The target is the RRM domain of a putative G3BP-like protein from Schizosaccharomyces pombe.

Target sequence: TSVFVKNIPPETSDVSLKSAMSIFGPVKAIEFARRKGTAYVDFVNHECVQLALNKKTLQINNATLNIEERRR

Starting nanobody, numbered sequentially rather than by an antibody scheme: QVQLVESGGGLVQAGGSLRLSCAASGRTFSIAFTAWFRRAPGKEREFVAAIFWRSGSIYYTDSVKGRFTISRDHAKNTVSLQMNSLRPEDTAVYYCAALAYSPYAYVVLDSWGQGTRVTVSA

Modelled complex:
């Protein structure tokens, strides 16, 4: 029940990222690879994931995050 | 496409109760979910509670479980947040937000209300 997020500014705090992604529903966990600017965001259910994937992008400050399906 | 208006905020003593309402208008049939967020002075906006319109699934942040209840009135397109056993740390501006599908494509758009202030005094 997670998505892959790209283009995250390295200065973004874990709290800010969680807050921004919570627009799609409650966030259970975030694995933030700050150096890569990527994160895996785990939501409470599949509905959250579908909403995030359908939105595709999200603004955080002056950056546009890209939301994709999680791959292994 | 969806407009949201919050109401019900105010000043209340600790231990008291308030009921917030979020009235939706416009293309309300396209709403997937409605959530309450709050922003306390000097803090980041945080998730409080959500209700998914189709499934009826309800979620709360841990700090409000057992004290807050989110509900939806299908007839009025209104989502309410009943806040009981209020504490000073619940002081914040409360926002409702909704995610909805656009009329032309399978694209999700977010809508936000203007916020309603809740102050809980000791």
């Amino acid at each position: 029940t997670s998505v892959f997020v790209k283009n995250i500014p390295p200065e973004t705090s874990d709290v800010s990222l969680k807050s921004a992604m919570s627009i799609f529903g409650p966030v259970k966990a975030i694995e933030f690879a700050r150096r890569k600017g990527t994160a895996y965001v785990d939501f409470v259910n599949h509905e959250c994931v579908q909403l995030a994937l359908n939105k595709k992008t999200l603004q955080i400050n002056n950056a546009t995050l890209n939301i994709e399906e999680r791959r292994r | 496409q969806v407009q949201l208006v919050e109401s019900g905020g105010g000043l209340v003593q600790a231990g008291g109760s308030l009921r917030l309402s979020c009235a939706a208008s416009g293309r309300t049939f396209s709403i997937a979910f409605t959530a309450w967020f709050r922003r306390a002075p000097g803090k980041e906006r945080e998730f409080v509670a959500a209700i998914f319109w189709r499934s009826g699934s309800i979620y709360y942040t841990d700090s409000v479980k057992g004290r807050f209840t989110i509900s939806r009135d299908h007839a009025k397109n209104t989502v309410s947040l009943q806040m009981n056993s209020l504490r000073p740390e619940d002081t914040a501006v409360y926002y409702c937000a909704a995610l909805a599908y656009s009329p032309y494509a399978y694209v999700v758009l977010d809508s936000w209300g203007q916020g309603t202030r809740v102050t809980v005094s000791a």

All structures here, and the binding outcomes judged from them, are computed rather than measured.

What happens when the binder takes F to R at position 52, Y to E at 106 and V to A at 108? In CDR2, F52 rests on target E47 and C48. In CDR3, Y106 grazes target N54, and V108 lies against target L51 and N54.

Result: Predicted binding is weaker, so the starting design stays. The mutant cannot be placed reliably. Lost hydrophobic contact may be responsible, but no substitution can be singled out.

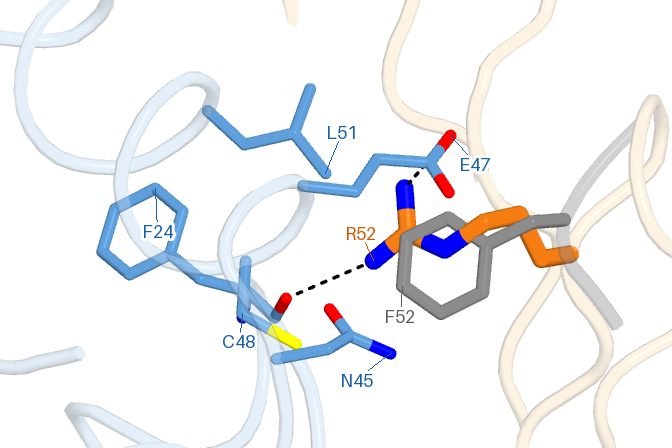
F to R at position 52 near target E47, C48 and L51, with the old side chain gray, the new one orange and target residues blue. Here and below, any dashes link polar atoms that lie close in one sampled model; the discussion ignores those that don't recur across predictions.

What does S to R at position 57 do? This CDR2 serine has no stable contact with the target.

Result: The substitution is predicted to be helpful, and this mutant becomes the best design so far. R57 forms a salt bridge with target E47, suggesting that a long, positive side chain reaches a charge that serine cannot. Elsewhere, binder V108 gains a backbone hydrogen bond with target N54, while binder D110 leaves target I23.

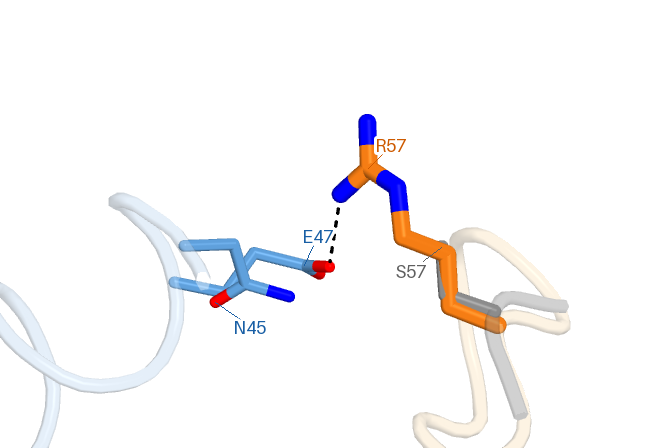
S to R at position 57, with target N45 and E47.

How does the binder fare with F to S at position 33, L to D at 99 and Y to A at 106? F33 in CDR1 touches target F24, G25 and L51, and L99 in CDR3 sits on target I23, F24 and L51. Y106 brushes target N54 and K56.

Result: Predicted binding is far weaker, and the mutant is dropped. No dependable complex emerges. Polar and charged groups probably suit this hydrophobic patch poorly, though the three effects cannot be separated.

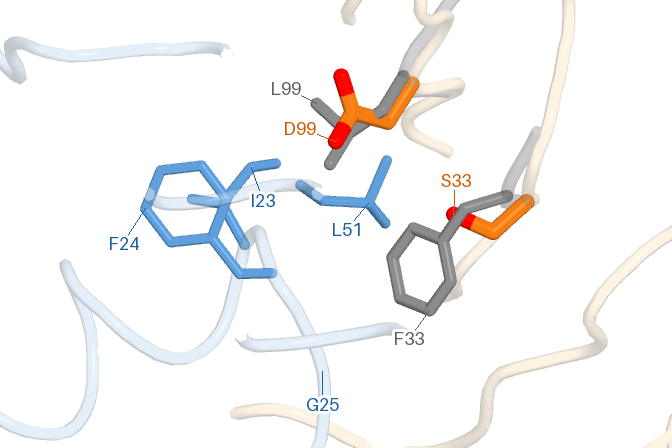
L to D at position 99 and F to S at 33, overlaid on the earlier pose beside target I23, F24, G25 and L51.

Does A to L at position 105 matter? This CDR3 alanine makes no lasting target contact.

Result: The substitution is predicted to be harmless but brings no gain, so it is not kept. Leucine also finds no steady partner, which may explain the indifference.

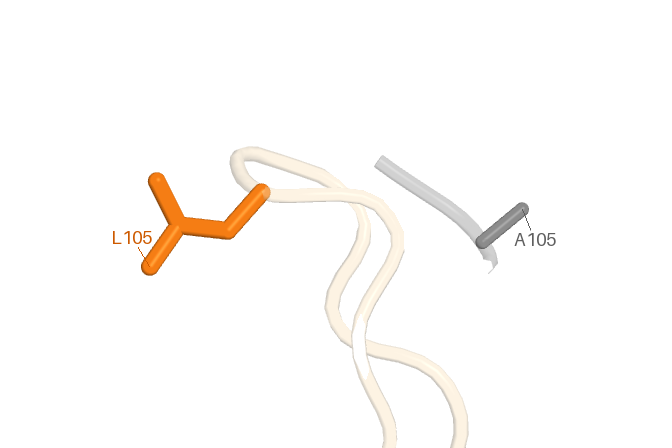
A to L at position 105, with the old binder overlaid on the new pose.

What follows from S to R at position 55, L to F at 99 and V to Q at 108? S55 in CDR2 hydrogen-bonds to target E47, and L99 covers target I23, F24 and L51. V108 touches target N54, and their backbones share a hydrogen bond.

Result: The set is predicted to be very harmful and is discarded. The binding arrangement is uncertain, so crowding by the ring at 99 is only one possible cause.

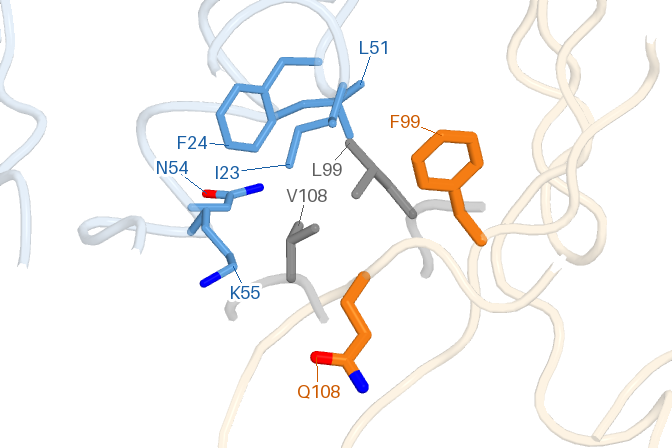
L to F at position 99 and V to Q at 108, with target I23, F24, L51, N54 and K55.

What about L to A at position 99 alone? The leucine contacts target I23, F24 and L51.

Result: Predicted binding weakens, and L99 stays. Although the mutant has no trustworthy placement, alanine is presumably too short to cover these three hydrophobic residues.

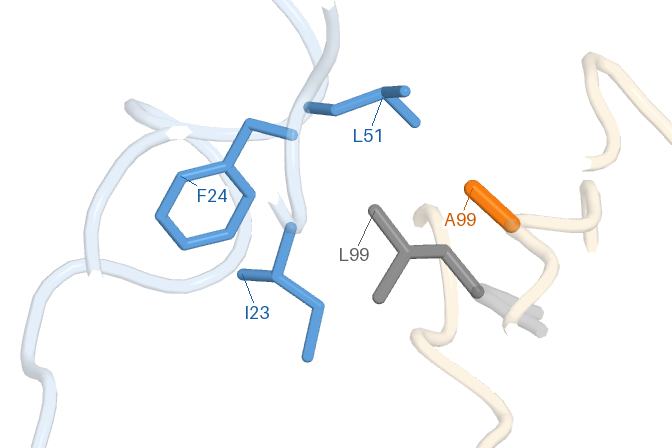
L to A at position 99, with target I23, F24 and L51.

What is the effect of F to L at position 33? The ring lies against target F24, G25 and L51.

Result: Predicted binding is much stronger, making this the best design so far. L33 keeps target F24 and L51, while binder A32 and D110 regain target L51 and I23, respectively. A smaller side chain that is still hydrophobic may let its neighbours settle closer.

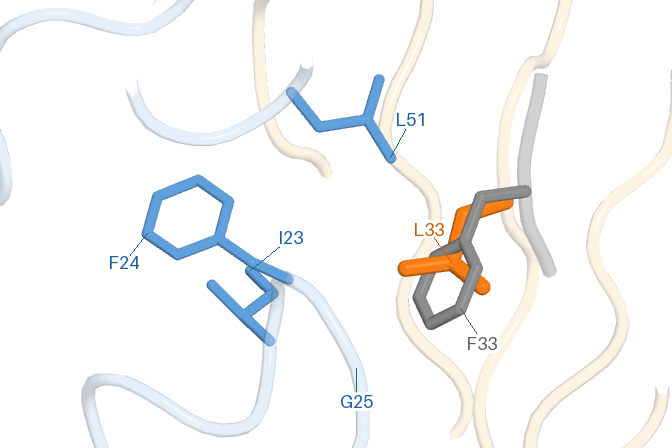
F to L at position 33, with target I23, F24, G25 and L51.

How does T to M at position 34 play out? This CDR1 threonine has no regular target partner.

Result: The substitution is predicted to be harmful and is set aside. M34 has no partner either, but binder A32, L33 and E44 lose their packing against target L51, F24 and S16, respectively. The effect is probably indirect, through the seating of the binder.

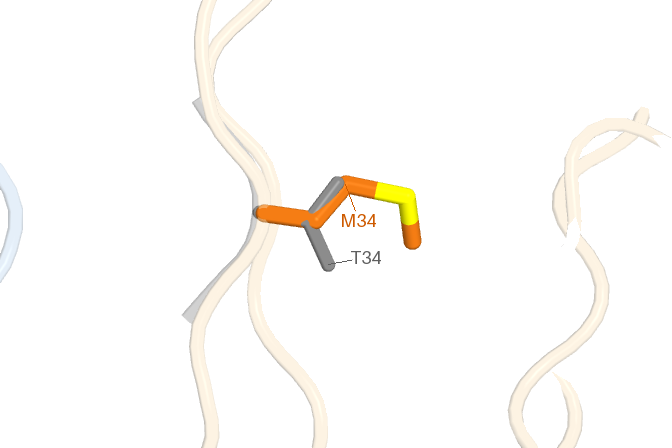
T to M at position 34, with no target residue near enough to draw.

What comes of S to T at position 55, Y to W at 106 and V to I at 108? S55 hydrogen-bonds to target E47, and Y106 skims target N54. V108 rests on target N54 and K55, with a backbone bond to the former.

Result: Predicted binding is about the same, and the best design so far stands. T55 keeps the hydrogen bond, W106 makes no steady contact, and I108 touches target L51, N54 and K55. New hydrogen bonds from binder E44 to target S13 and S16 may offset binder Y101 leaving target L51 and N54.

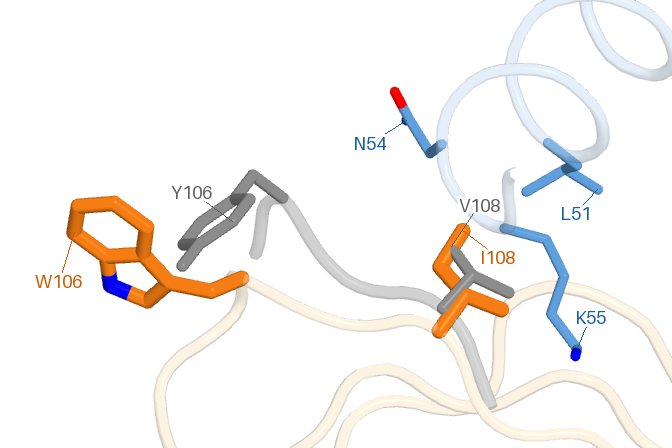
V to I at position 108 and Y to W at 106, with target L51, N54 and K55.

How does the interface respond to F to W at position 52? The phenylalanine meets target E47, C48 and L51.

Result: Predicted binding is far weaker, so F52 remains. W52 keeps target E47 and C48 and reaches G25 and P26, but it loses target L51, as do binder A32 and Y101. The larger ring may push the binder off that leucine.

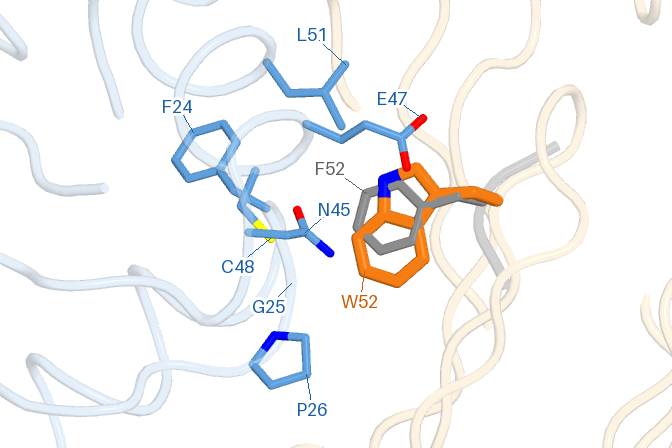
F to W at position 52, with target G25, P26, E47, C48 and L51.

Does Y to S at position 104 make a difference? This CDR3 tyrosine has no consistent target contact.

Result: Little changes in predicted binding, and the tyrosine stays. Serine does not engage the target either, so the position appears to lie outside the interface.

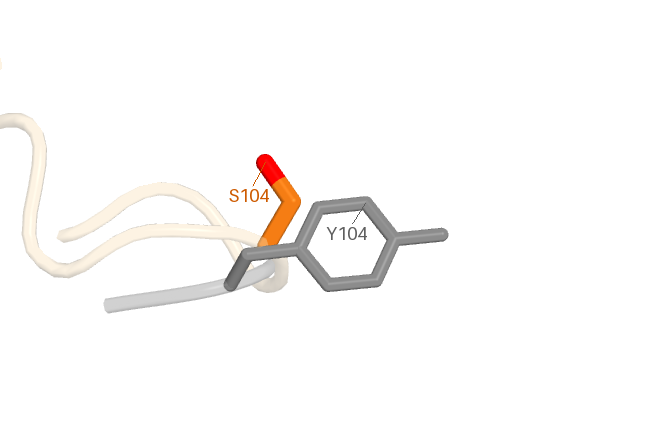
Y to S at position 104, with no target residue close by.

What does A to R at position 105 bring? The alanine has no steady partner on the target.

Result: The substitution is predicted to be neutral and is not adopted. Like leucine, arginine gains no stable contact here, which suggests a tolerant position.

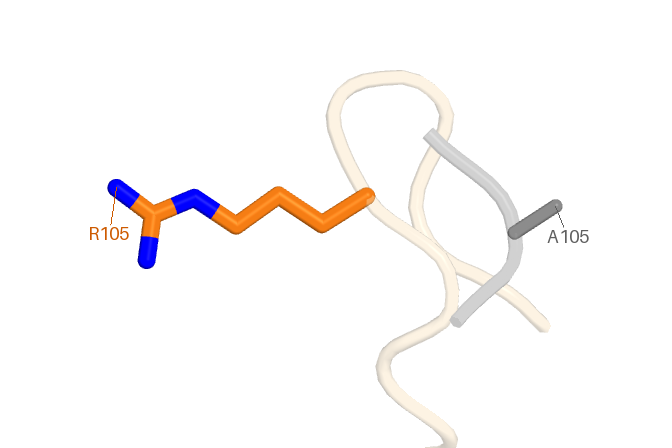
A to R at position 105, with the old binder superimposed on the new pose.

What happens with D to M at position 110? This CDR3 aspartate touches target I23 and forms a salt bridge with target K55.

Result: The substitution is predicted to be very harmful, and D110 is retained. M110 touches only target I23, and binder E44 leaves target V15. Losing the charge pair is the likely cost.

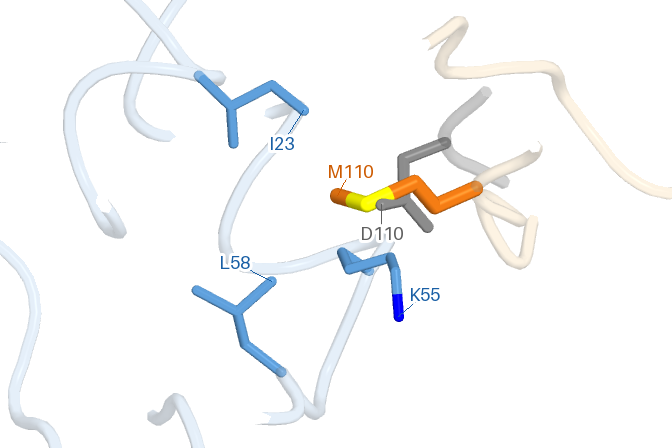
D to M at position 110, with target I23, K55 and L58.

How does L to I at position 33 compare? The leucine sits against target F24 and L51.

Result: Predicted binding is essentially unchanged, and L33 stays. I33 keeps only target L51. Binder Y101 loses that same residue and V108 loses its backbone bond, while binder E44 gains a hydrogen bond to target S13. Either medium-sized aliphatic side chain seems acceptable.

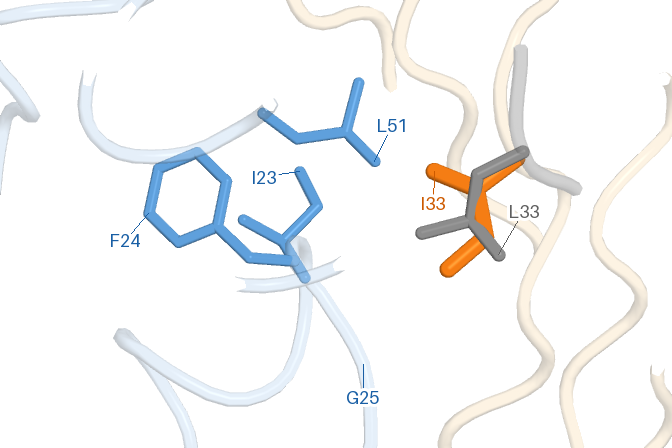
L to I at position 33, with target I23, F24, G25 and L51.

What do L to W at position 99, Y to F at 101 and L to Y at 109 do together? Within CDR3, L99 covers target I23, F24 and L51, Y101 meets target L51 and N54, and L109 just reaches target K55.

Result: Predicted binding is much weaker, and none is kept. The complex cannot be modelled with confidence. Tryptophan may be too bulky at 99, but its effect is not isolated.

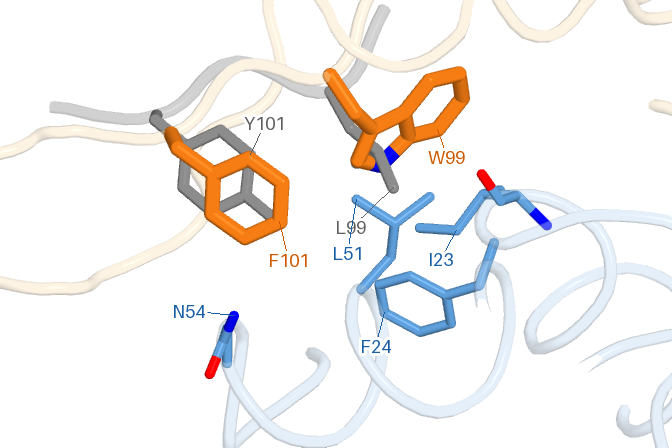
L to W at position 99 and Y to F at 101, with target I23, F24, L51 and N54.

Where do S to F at position 55, R to N at 57 and D to Q at 110 lead? S55 hydrogen-bonds to target E47, R57 now only brushes target N45 and E47, and D110 touches target I23 and pairs with target K55.

Result: The combination is predicted to be harmful and is dropped. F55 merely grazes target E47, N57 has no steady contact, and Q110 touches target K55 without a salt bridge. Binder F52 also leaves target L51. The lost polar interactions plausibly share the blame.

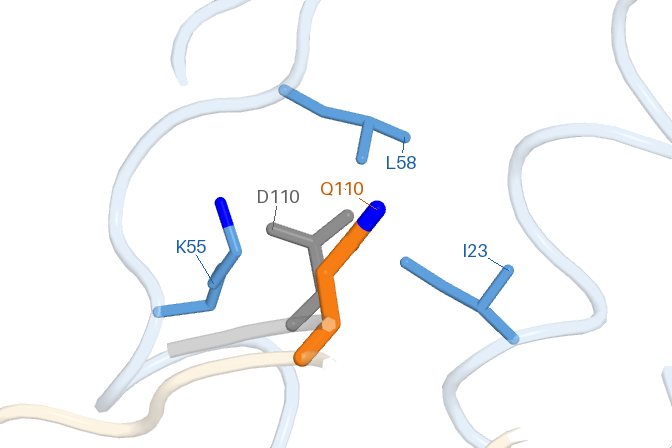
D to Q at position 110, with target I23, K55 and L58.

What is the outcome of T to M at position 34, A to R at 105 and V to R at 107? Neither T34 nor A105 steadily contacts the target, and V107 in CDR3 lightly touches target N54.

Result: Predicted binding is stronger, and all three enter the best design so far. R107 hydrogen-bonds to the backbone of target N54 and lies against target K56, while M34 and R105 have no stable partners. Binder F47 and Y59 gain hydrogen bonds to target S19 and S22, respectively, as binder A32 and L33 lose their packing. R107 is a plausible contributor, since M34 alone is predicted to be harmful and R105 neutral, but it is never tested separately.

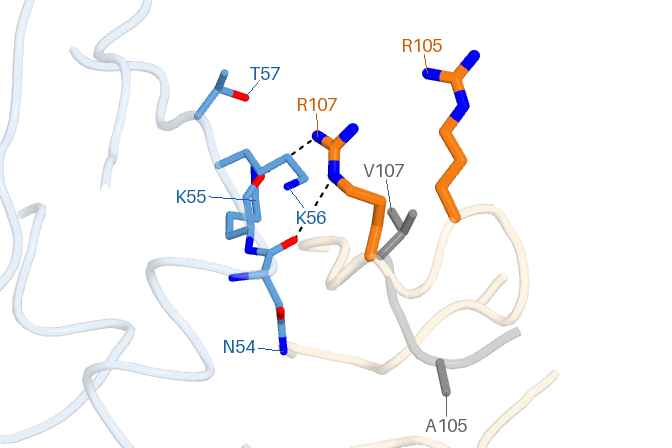
V to R at position 107 and A to R at 105, with target N54, K55, K56 and T57.

How does D to Y at position 110 fare? The aspartate lies against target K55 and forms a salt bridge with it.

Result: Predicted binding is far weaker, so D110 stays. Y110 touches target I23 instead. Despite some new packing elsewhere, binder R57 loses its salt bridge to target E47, and binder F47 leaves target S19. Extra bulk apparently cannot replace the negative charge.

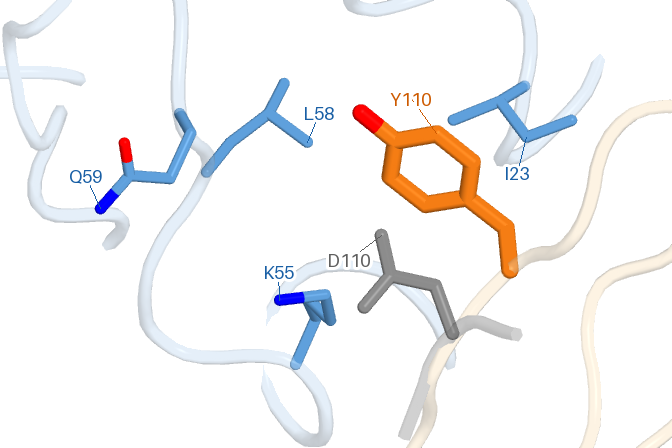
D to Y at position 110, with target I23, K55, L58 and Q59.

The best design overall carries L33, M34, R57, R105 and R107. Its interface is modelled with confidence, and its predicted binding is far stronger than that of the starting nanobody.

Final sequence: QVQLVESGGGLVQAGGSLRLSCAASGRTFSIALMAWFRRAPGKEREFVAAIFWRSGRIYYTDSVKGRFTISRDHAKNTVSLQMNSLRPEDTAVYYCAALAYSPYRYRVLDSWGQGTRVTVSA

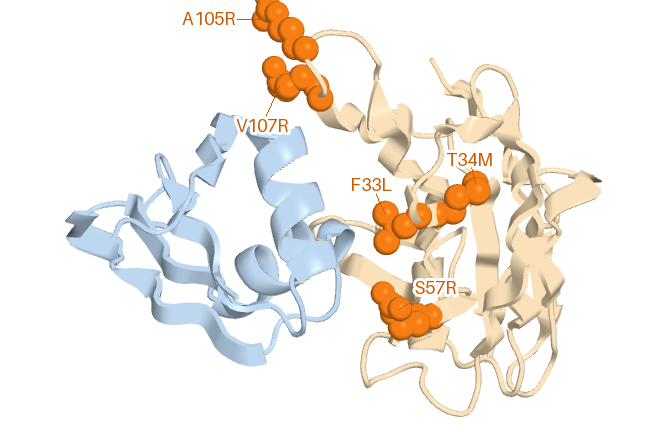
The final complex, with the target pale blue, the binder pale orange and side chains that differ from the start as orange spheres.

Against this target, the predictions favor a closely fitted hydrophobic centre flanked by complementary charges. Binder L99 covers target I23, F24 and L51, with framework F37 and W112 also on target I23. Around this centre, they favor a positive residue at binder position 57 for target E47, and aspartate at 110 for target K55. Binder R107 and V108 hydrogen-bond to the backbone of target N54, while binder E44, F47 and Y59, never varied, add further hydrogen bonds.

Fit seems to matter more than size: the predictions prefer leucine or isoleucine to phenylalanine at binder position 33, and phenylalanine to tryptophan at 52, while 104 and 105 tolerate the substitutions tried. They argue against replacing L99 or removing the charge at 110, since every mutant that does either has weaker predicted binding.